The surface of TonB covered by this nanobody is mostly helical. One helix runs through the middle of the site, with a beta strand along one side and a loop and another helical stretch nearby. The target comes from Sphingomonadaceae, and the sequence shown may be one domain of the protein. Every structure here is a computed model, and every binding outcome is predicted from those models rather than measured.

Target: MKTILKISAVFSIMALTASPSFADDWLSNVKRTIASKQTYPRTAQMRGEEGTVKVKVYVSTSGKVEKAELIGSSGSNTLDKEAIALVSRVGSLPAPPAGTNSVVLPLTWKLL

Starting nanobody: EVQLVESGGGVVQPGGSLRLSCAASGFTSRYTIFEWVRQAPGKGPEWVSSIFVVNGLTLYADSVKGRFTISRDNSKNTLYLQMNSLRPEDTALYYCARGDFLEYFDDEENFDYSSQGTLVTVSS

Here is the predicted structure of the unmutated complex.
């Protein structure tokens, strides 16, 4: 039986080596945070508009959204507006890994 | 209650320029979006441009990109539309609008529109 009471020491060691796993978790948490606020604009739904908007999001060291740039249009004015509104509505992301100040997010709307 | 009063419309020749203004009263927050919308005779409303208060990002309809510029003066709570290289198809009533993107789930409930519009006529 492994020494479970020594998980505290293993925990300390894992904290020292968590950097790459932390970065993967961060992007997953960013995507989850964004997805939780994502809605399909009614106008886009009624017009059958779908597509992917690419947004570059600039973040502070604490994860505050400082700026968002539209770098790839979906071809729908409505979806492009919603993508910027969505990122701005989120307002704060999980604190990024050291050295990270921006991320490019592909935001997709698909009709069922 | 938000009130929006637009001005600056007029008659101009093709290739000319106009600057529209919209004085907004009431509360403005980081979640506020301002827009210009136009309605040409016999047509439905057409979105022209938007500006986000929180980050100053602007968006334009393809029909006006490179010719129109939306801007805002925070200190006067005033929205502008600079229209250059005007064409006959830009002839319309222009309305300004103010919305809140905090709950952008329902577009109609998020926007207040000016009531009168300012007429832009592009004609030789």
């Amino acid at each position: 039986m492994k020494t479970i009471l020594k998980i505290s020491a293993v925990f300390s060691i894992m904290a020292l080596t968590a950097s790459p796993s932390f970065a993967d978790d961060w992007l997953s948490n960013v995507k989850r945070t964004i997805a939780s606020k994502q809605t399909y604009p009614r106008t886009a739904q009624m017009r059958g508009e779908e597509g992917t908007v690419k947004v570059k999001v600039y973040v502070s060291t604490s994860g505050k959204v400082e700026k968002a740039e539209l770098i790839g249009s979906s071809g729908s004015n409505t979806l492009d507006k919603e993508a910027i509104a969505l990122v701005s509505r989120v307002g704060s992301l999980p604190a990024p890994p050291a050295g990270t100040n921006s991320v490019v997010l592909p935001l997709t709307w698909k009709l069922l | 209650e938000v009130q929006l009063v637009e001005s600056g419309g007029g008659v101009v020749q093709p290739g000319g320029s106009l600057r529209l203004s919209c004085a907004a009263s009431g509360f403005t927050s980081r979640y506020t979006i301002f827009e210009w919308v136009r309605q040409a005779p016999g047509k439905g409303p057409e979105w022209v441009s938007s500006i986000f208060v929180v980050n100053g990002l602007t968006l334009y309809a393809d029909s006006v990109k490179g010719r129109f510029t939306i801007s805002r003066d925070n200190s006067k709570n005033t929205l502008y539309l600079q229209m250059n290289s005007l064409r006959p198809e830009d002839t319309a009533l222009y309305y300004c609008a103010r919305g809140d993107f905090l709950e952008y789930f329902d577009d109609e409930e998020n926007f207040d529109y000016s009531s009168q519009g300012t007429l832009v006529t592009v004609s030789s």

Residues are numbered sequentially along each chain, without an antibody numbering scheme. At the start, the binder's Trp47, Phe52, Leu57, Leu59 and Phe101 lie along the central helix. Binder Glu35 forms a salt bridge with target Lys81, and binder Asp106 forms another with target Arg42. Each variant is built on the current lead, the best design so far, and compared with it. Substitutions carry forward only when a variant takes the lead.

First comes Y31R, and the predicted verdict is a loss. The binder's Tyr31 has no stable contact with the target, yet with arginine there the nanobody cannot be placed reliably. Repulsion from nearby target Arg89 is one possible cause.

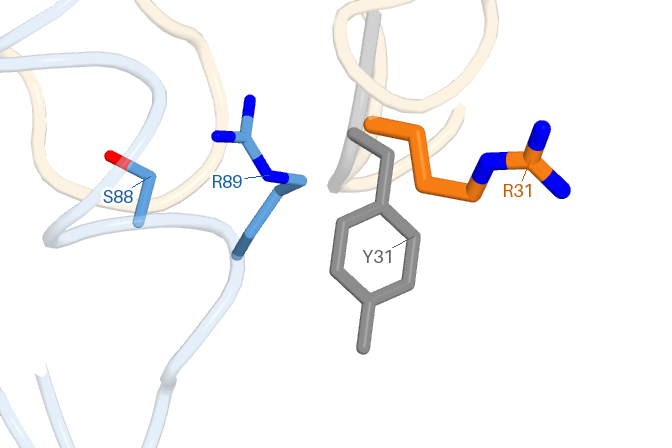
Y31R near target Ser88 and Arg89, with the old side chain in gray, the new one in orange and target residues in blue. Dashes in these pictures mark polar contacts in a single prediction; some don't hold up in repeat predictions, and the text doesn't count them.

With E35W, the binder is predicted to rank below the current lead. The substitution removes the salt bridge to target Lys81, and no convincing complex emerges. A bulky, neutral indole is presumably a poor replacement for the carboxylate that balances this lysine.

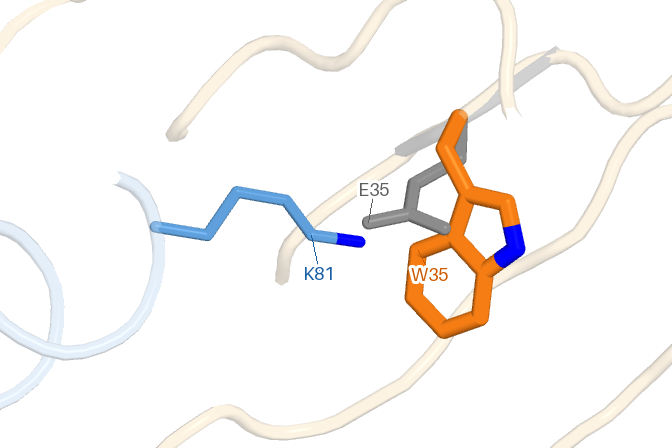
E35W laid onto the earlier design's pose, beside target Lys81.

Introducing F105H lowers the binder's predicted affinity. Its Phe105 makes no consistent contact at this stage, and the histidine version has no dependable binding mode, so the contacts leave this result unexplained.

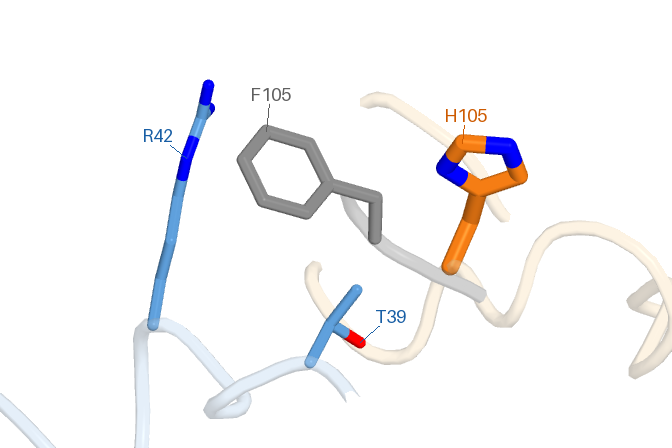
F105H laid onto the earlier design's pose, with target Thr39 and Arg42.

The variant combining V54W and L57T looks like a far better binder in the models, and it becomes the current lead. Where binder Val54 only grazes target Ser88, tryptophan rests against that serine and reaches Val65 and Ala68. Binder Thr57 keeps the leucine's contact with target Ile84 and adds a hydrogen bond to the backbone of Ala68. Elsewhere, binder Phe52 gains packing against target Lys81, while binder Phe101 loses its packing against target Arg89. Both substitutions plausibly help fasten the nanobody to the strand, but their contributions cannot be separated.

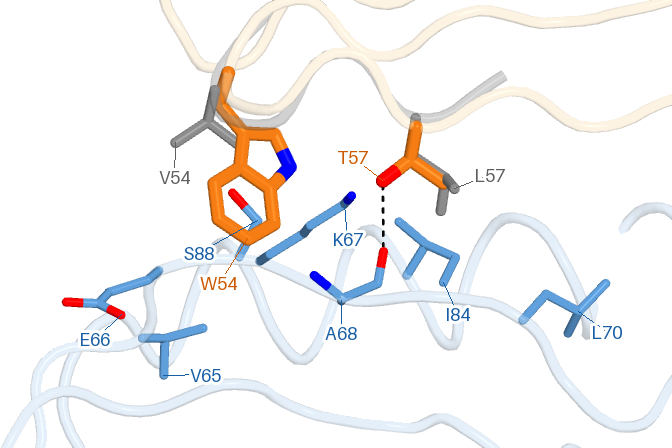
V54W and L57T among target residues including Val65, Ala68, Ile84 and Ser88.

With Y104P, computed binding comes out stronger, and the proline is carried forward. The binder's tyrosine and its replacement both brush target Thr39 and Arg89, and proline also skims Glu82. Binder Phe101 settles back against target Arg89, although binder Asp106 loses a hydrogen bond to target Thr43 and binder Asp107 loses a salt bridge to target Lys81. With so little direct contact, proline may help by restricting the binder's long third loop to a suitable shape.

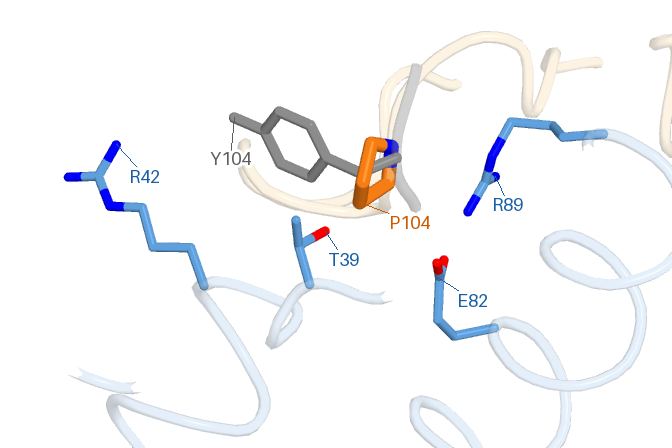
Y104P with target Thr39, Arg42, Glu82 and Arg89.

For F101L, the computed verdict is a loss. The binder's phenylalanine spans target Ala85, Ser88 and Arg89, whereas leucine packs against Ala85 alone. The backbone hydrogen bond to Arg89 survives, and binder Trp47 gains contact with target Lys81, but these apparently cannot make up for the ring's broad coverage of the helix.

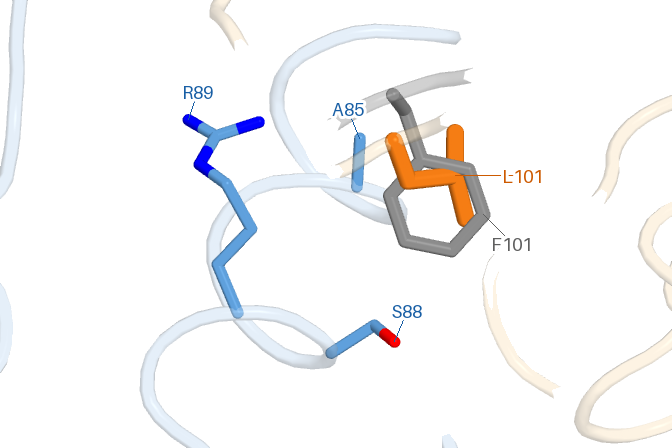
F101L beside target Ala85, Ser88 and Arg89.

With E108H, the binder is expected to rank alongside the current lead, which stays in place. Binder Glu108 only grazes target Thr43, and histidine finds no lasting partner. Binder Asp106 picks up a hydrogen bond to the backbone of that threonine, with no evident benefit.

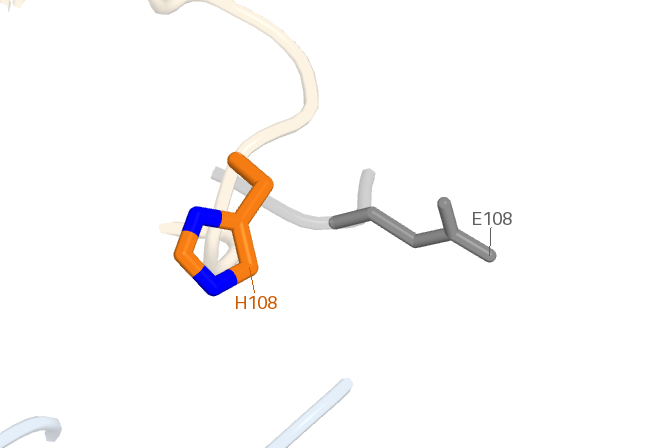
E108H with the old binder laid onto the new pose and no target residue close enough to draw.

Introducing N55G increases predicted affinity, making this variant the current lead. The binder's Asn55, which hydrogen-bonds to target Ser88 in the starting design, by now has only glancing contact with Glu66, Lys67, Ala68 and Ser88. Glycine just brushes Glu66 and Lys67, while neighboring binder Trp54 gains packing against target Lys67. Removing the side chain may give the tryptophan room, or let the loop turn more comfortably.

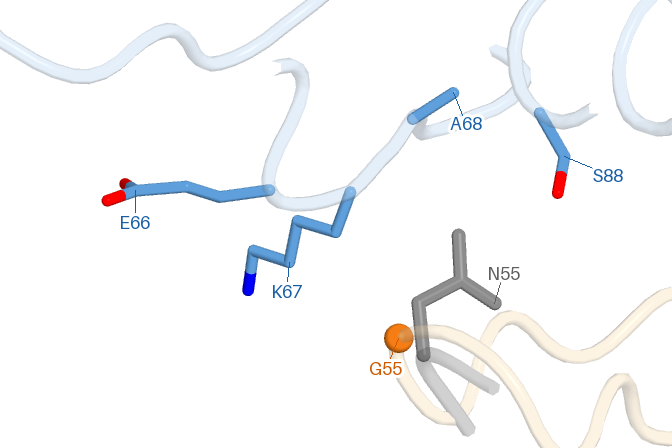
N55G with target Glu66, Lys67, Ala68 and Ser88.

The L59E variant looks like a far worse binder in the predictions. Binder Leu59 nestles against target Leu70 and Lys81, and with glutamate the complex has no trustworthy arrangement. An acid near a lysine may sound attractive, but much of lysine's side chain is hydrocarbon. Together with the target's leucine, it probably forms a greasy patch where burying a charge is costly.

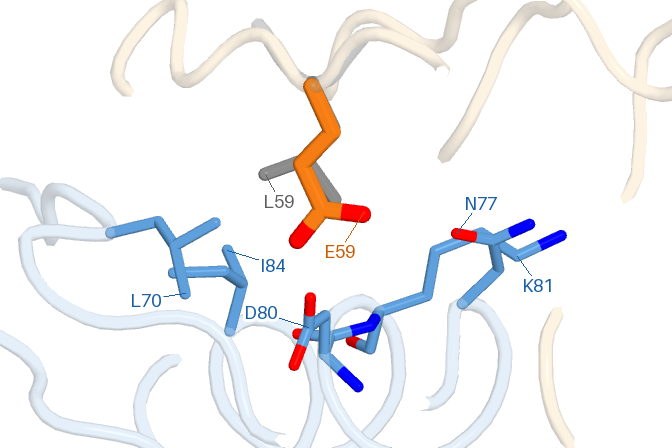
L59E laid onto the earlier design's pose, near target Leu70, Asn77, Asp80, Lys81 and Ile84.

With Y31E, modeled binding comes out about equal, and the current lead stands. Binder Tyr31 now leans on target Arg89, while glutamate makes no steady contact, so that packing seems dispensable. Tolerance of an acid fits the idea that charge is the trouble with Y31R, although the two are tested on different leads.

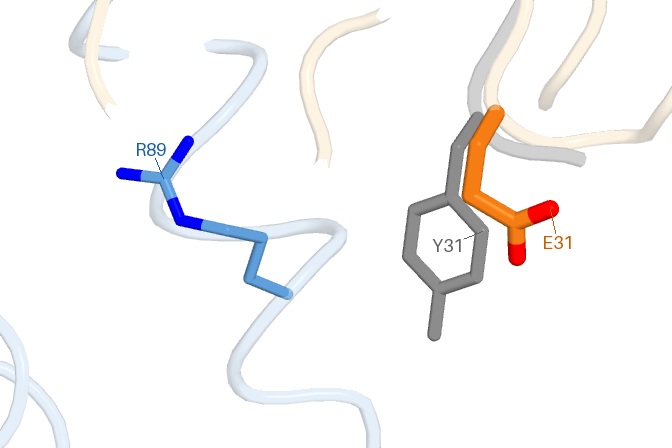
Y31E beside target Arg89.

Next are S50R and L102F together, and the predicted verdict is a large loss. Binder Ser50 and Leu102 lightly touch target Lys81 and Arg89, respectively, and the variant cannot be positioned with confidence. Arginine might crowd and repel the lysine, or phenylalanine might disturb the binder's loop, but neither is tested alone.

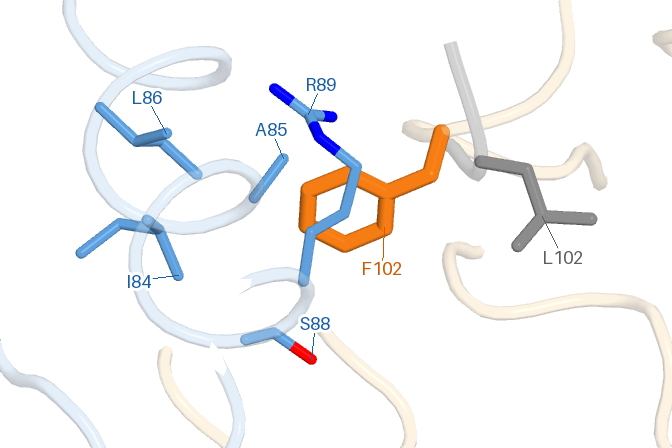
L102F laid onto the earlier design's pose, with target Ile84, Ala85, Leu86, Ser88 and Arg89.

With Y31D and F105N, the binder is predicted to rank below the current lead. Aspartate gives up the tyrosine's contact with target Arg89. Binder Phe105 by now lies across target Lys81, Glu82 and Ala85 and makes a backbone hydrogen bond to Glu82, whereas asparagine merely grazes target Pro41. Since another acid is tolerated at binder position 31, losing the phenylalanine is the likelier cause, though the pair cannot prove it.

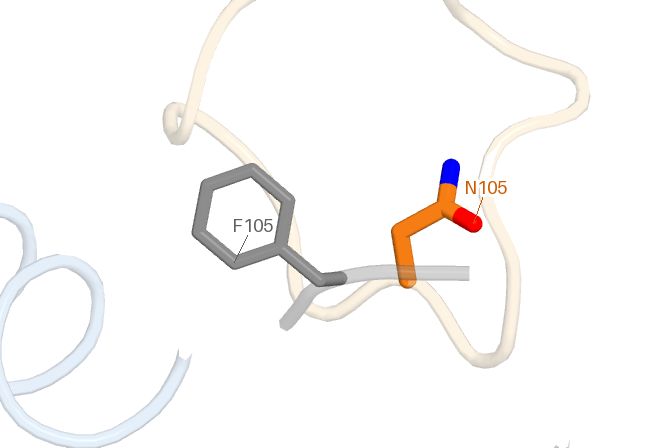
F105N with the old binder laid onto the new pose and no target residue near enough to show.

Introducing E103M and E108D leaves predicted affinity essentially unchanged, and neither is kept. Binder position 103 skims target Arg89 with either side chain, and neither acid at binder position 108 holds a contact. Both positions appear peripheral.

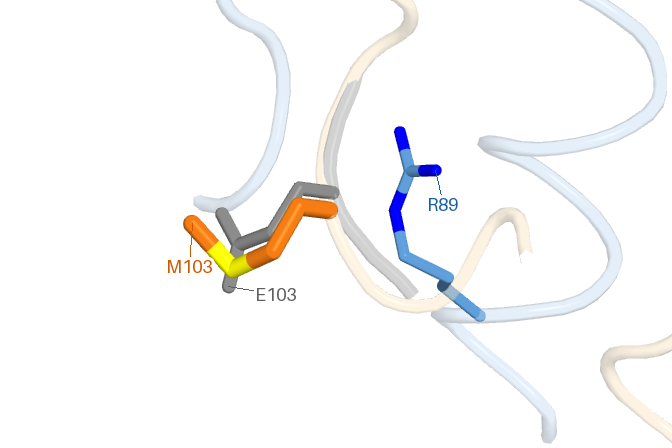
E103M beside target Arg89.

The T57Y variant looks like a far worse binder in the models. Tyrosine retains the threonine's packing against target Ile84 and a hydrogen bond to the Ala68 backbone, and it even adds packing against Lys67. These contacts do not explain the drop, though fitting a large ring here might strain the surrounding interface.

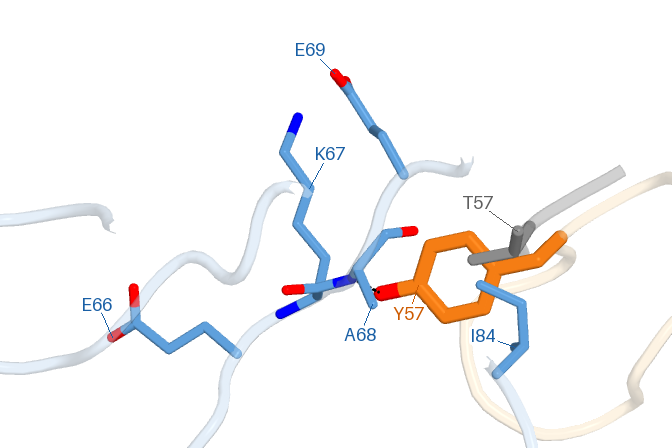
T57Y with target Glu66, Lys67, Ala68, Glu69 and Ile84.

With I33V and G55F, computed binding comes out weaker. Valine loses the faint touch of binder Ile33 on target Lys81. The new phenylalanine covers target Val65, Glu66 and Lys67, exactly the residues that binder Trp54 stops packing against. Binder Trp47 and Leu59 gain contacts with target Lys81 and Ile84, respectively. The rings at binder positions 54 and 55 seem to compete for one surface, consistent with the benefit of glycine, but I33V may also contribute.

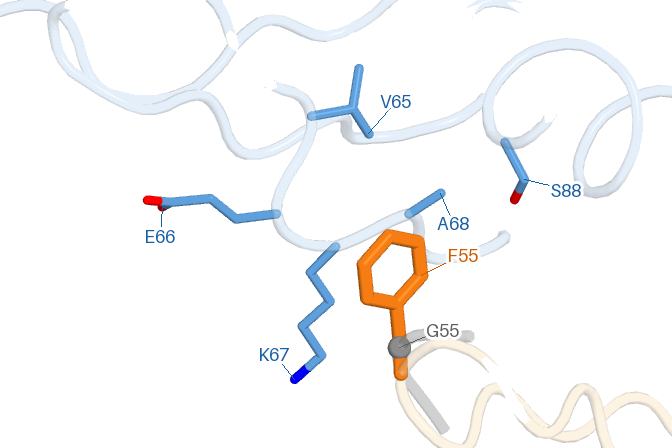
G55F with target Val65, Glu66, Lys67, Ala68 and Ser88.

For F52V with F105Q, the modeled verdict is a large loss. Binder Phe52 covers target Lys81, Ile84 and Ala85, while valine scarcely reaches Ile84. Glutamine at binder position 105 preserves the backbone hydrogen bond to target Glu82 and packing against Glu82 and Ala85, but lets go of Lys81. Binder Trp47 gains contact with that lysine. Thinner packing over the central helix probably explains the result, with each substitution's share unknown.

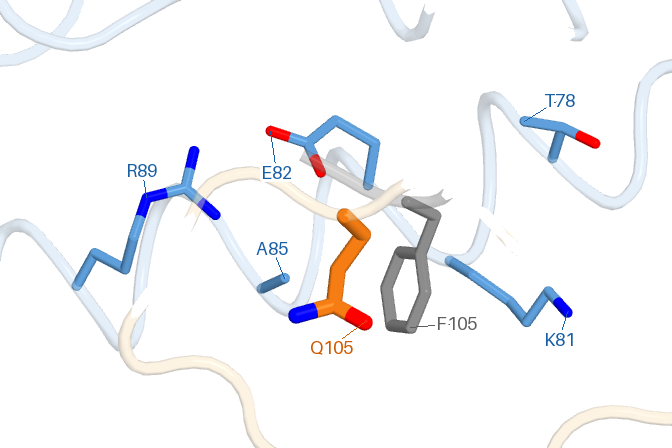
F105Q with target Thr78, Lys81, Glu82, Ala85 and Arg89.

With F101S, the binder is expected to rank below the current lead. Serine keeps the backbone hydrogen bond to target Arg89 but loses the ring's packing against Ala85 and Ser88. As with leucine, the backbone interaction appears to be only part of what this position offers.

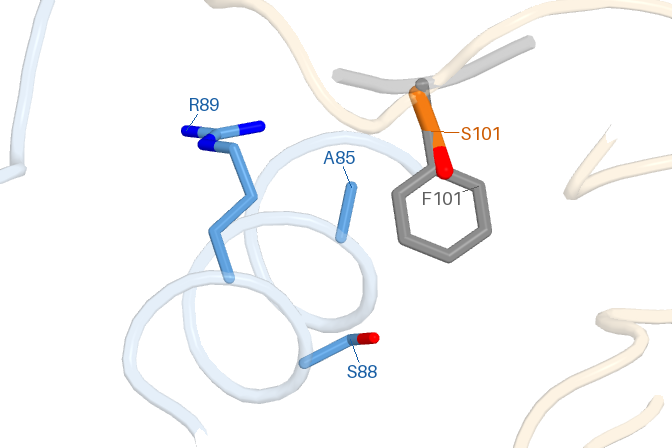
F101S beside target Ala85, Ser88 and Arg89.

The best design overall carries V54W, N55G, L57T and Y104P. It is predicted to bind far better than the starting nanobody, and its interface is modeled with confidence.

Final nanobody: EVQLVESGGGVVQPGGSLRLSCAASGFTSRYTIFEWVRQAPGKGPEWVSSIFVWGGTTLYADSVKGRFTISRDNSKNTLYLQMNSLRPEDTALYYCARGDFLEPFDDEENFDYSSQGTLVTVSS

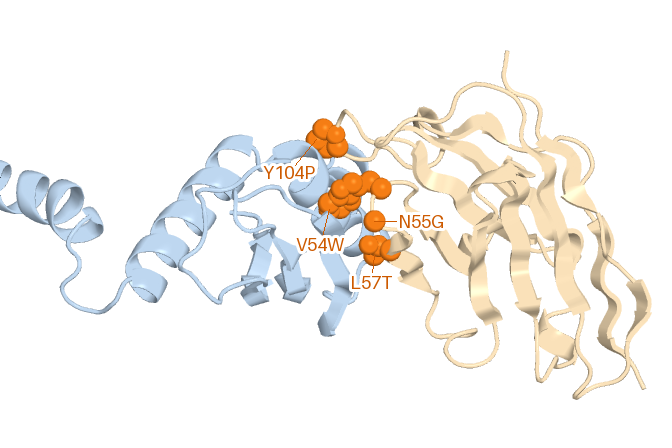
The whole final complex, with the target in pale blue, the binder in pale orange and side chains that differ from the start as orange spheres.

The predictions favor a binder that covers the target's central helix with aromatic and other nonpolar side chains. Binder Phe52, Phe101 and Phe105 share the stretch from target Lys81 to Arg89, with the clearest evidence for a ring at position 101. Binder Leu59 bridges target Leu70 and Lys81, and binder Trp47 rests on target Asn77. Along the strand, the favored binder combination is a broad tryptophan at 54, a glycine beside it at 55 and a compact, hydrogen-bonding threonine at 57. Proline is preferred to tyrosine at 104, perhaps for loop shape.

Acids on the binder meet the target's positive charges. Glu35 pairs with target Lys81, Asp106 and Glu109 with target Arg42, and Asp107 with target Arg47, though only Glu35 is tested by substitution. Binder positions 103 and 108 tolerate the changes tried. The models argue against arginine at binder position 31, an acid at 59, bulky rings at 35 or 57 and probably 55, and smaller replacements for the phenylalanines that cover the helix.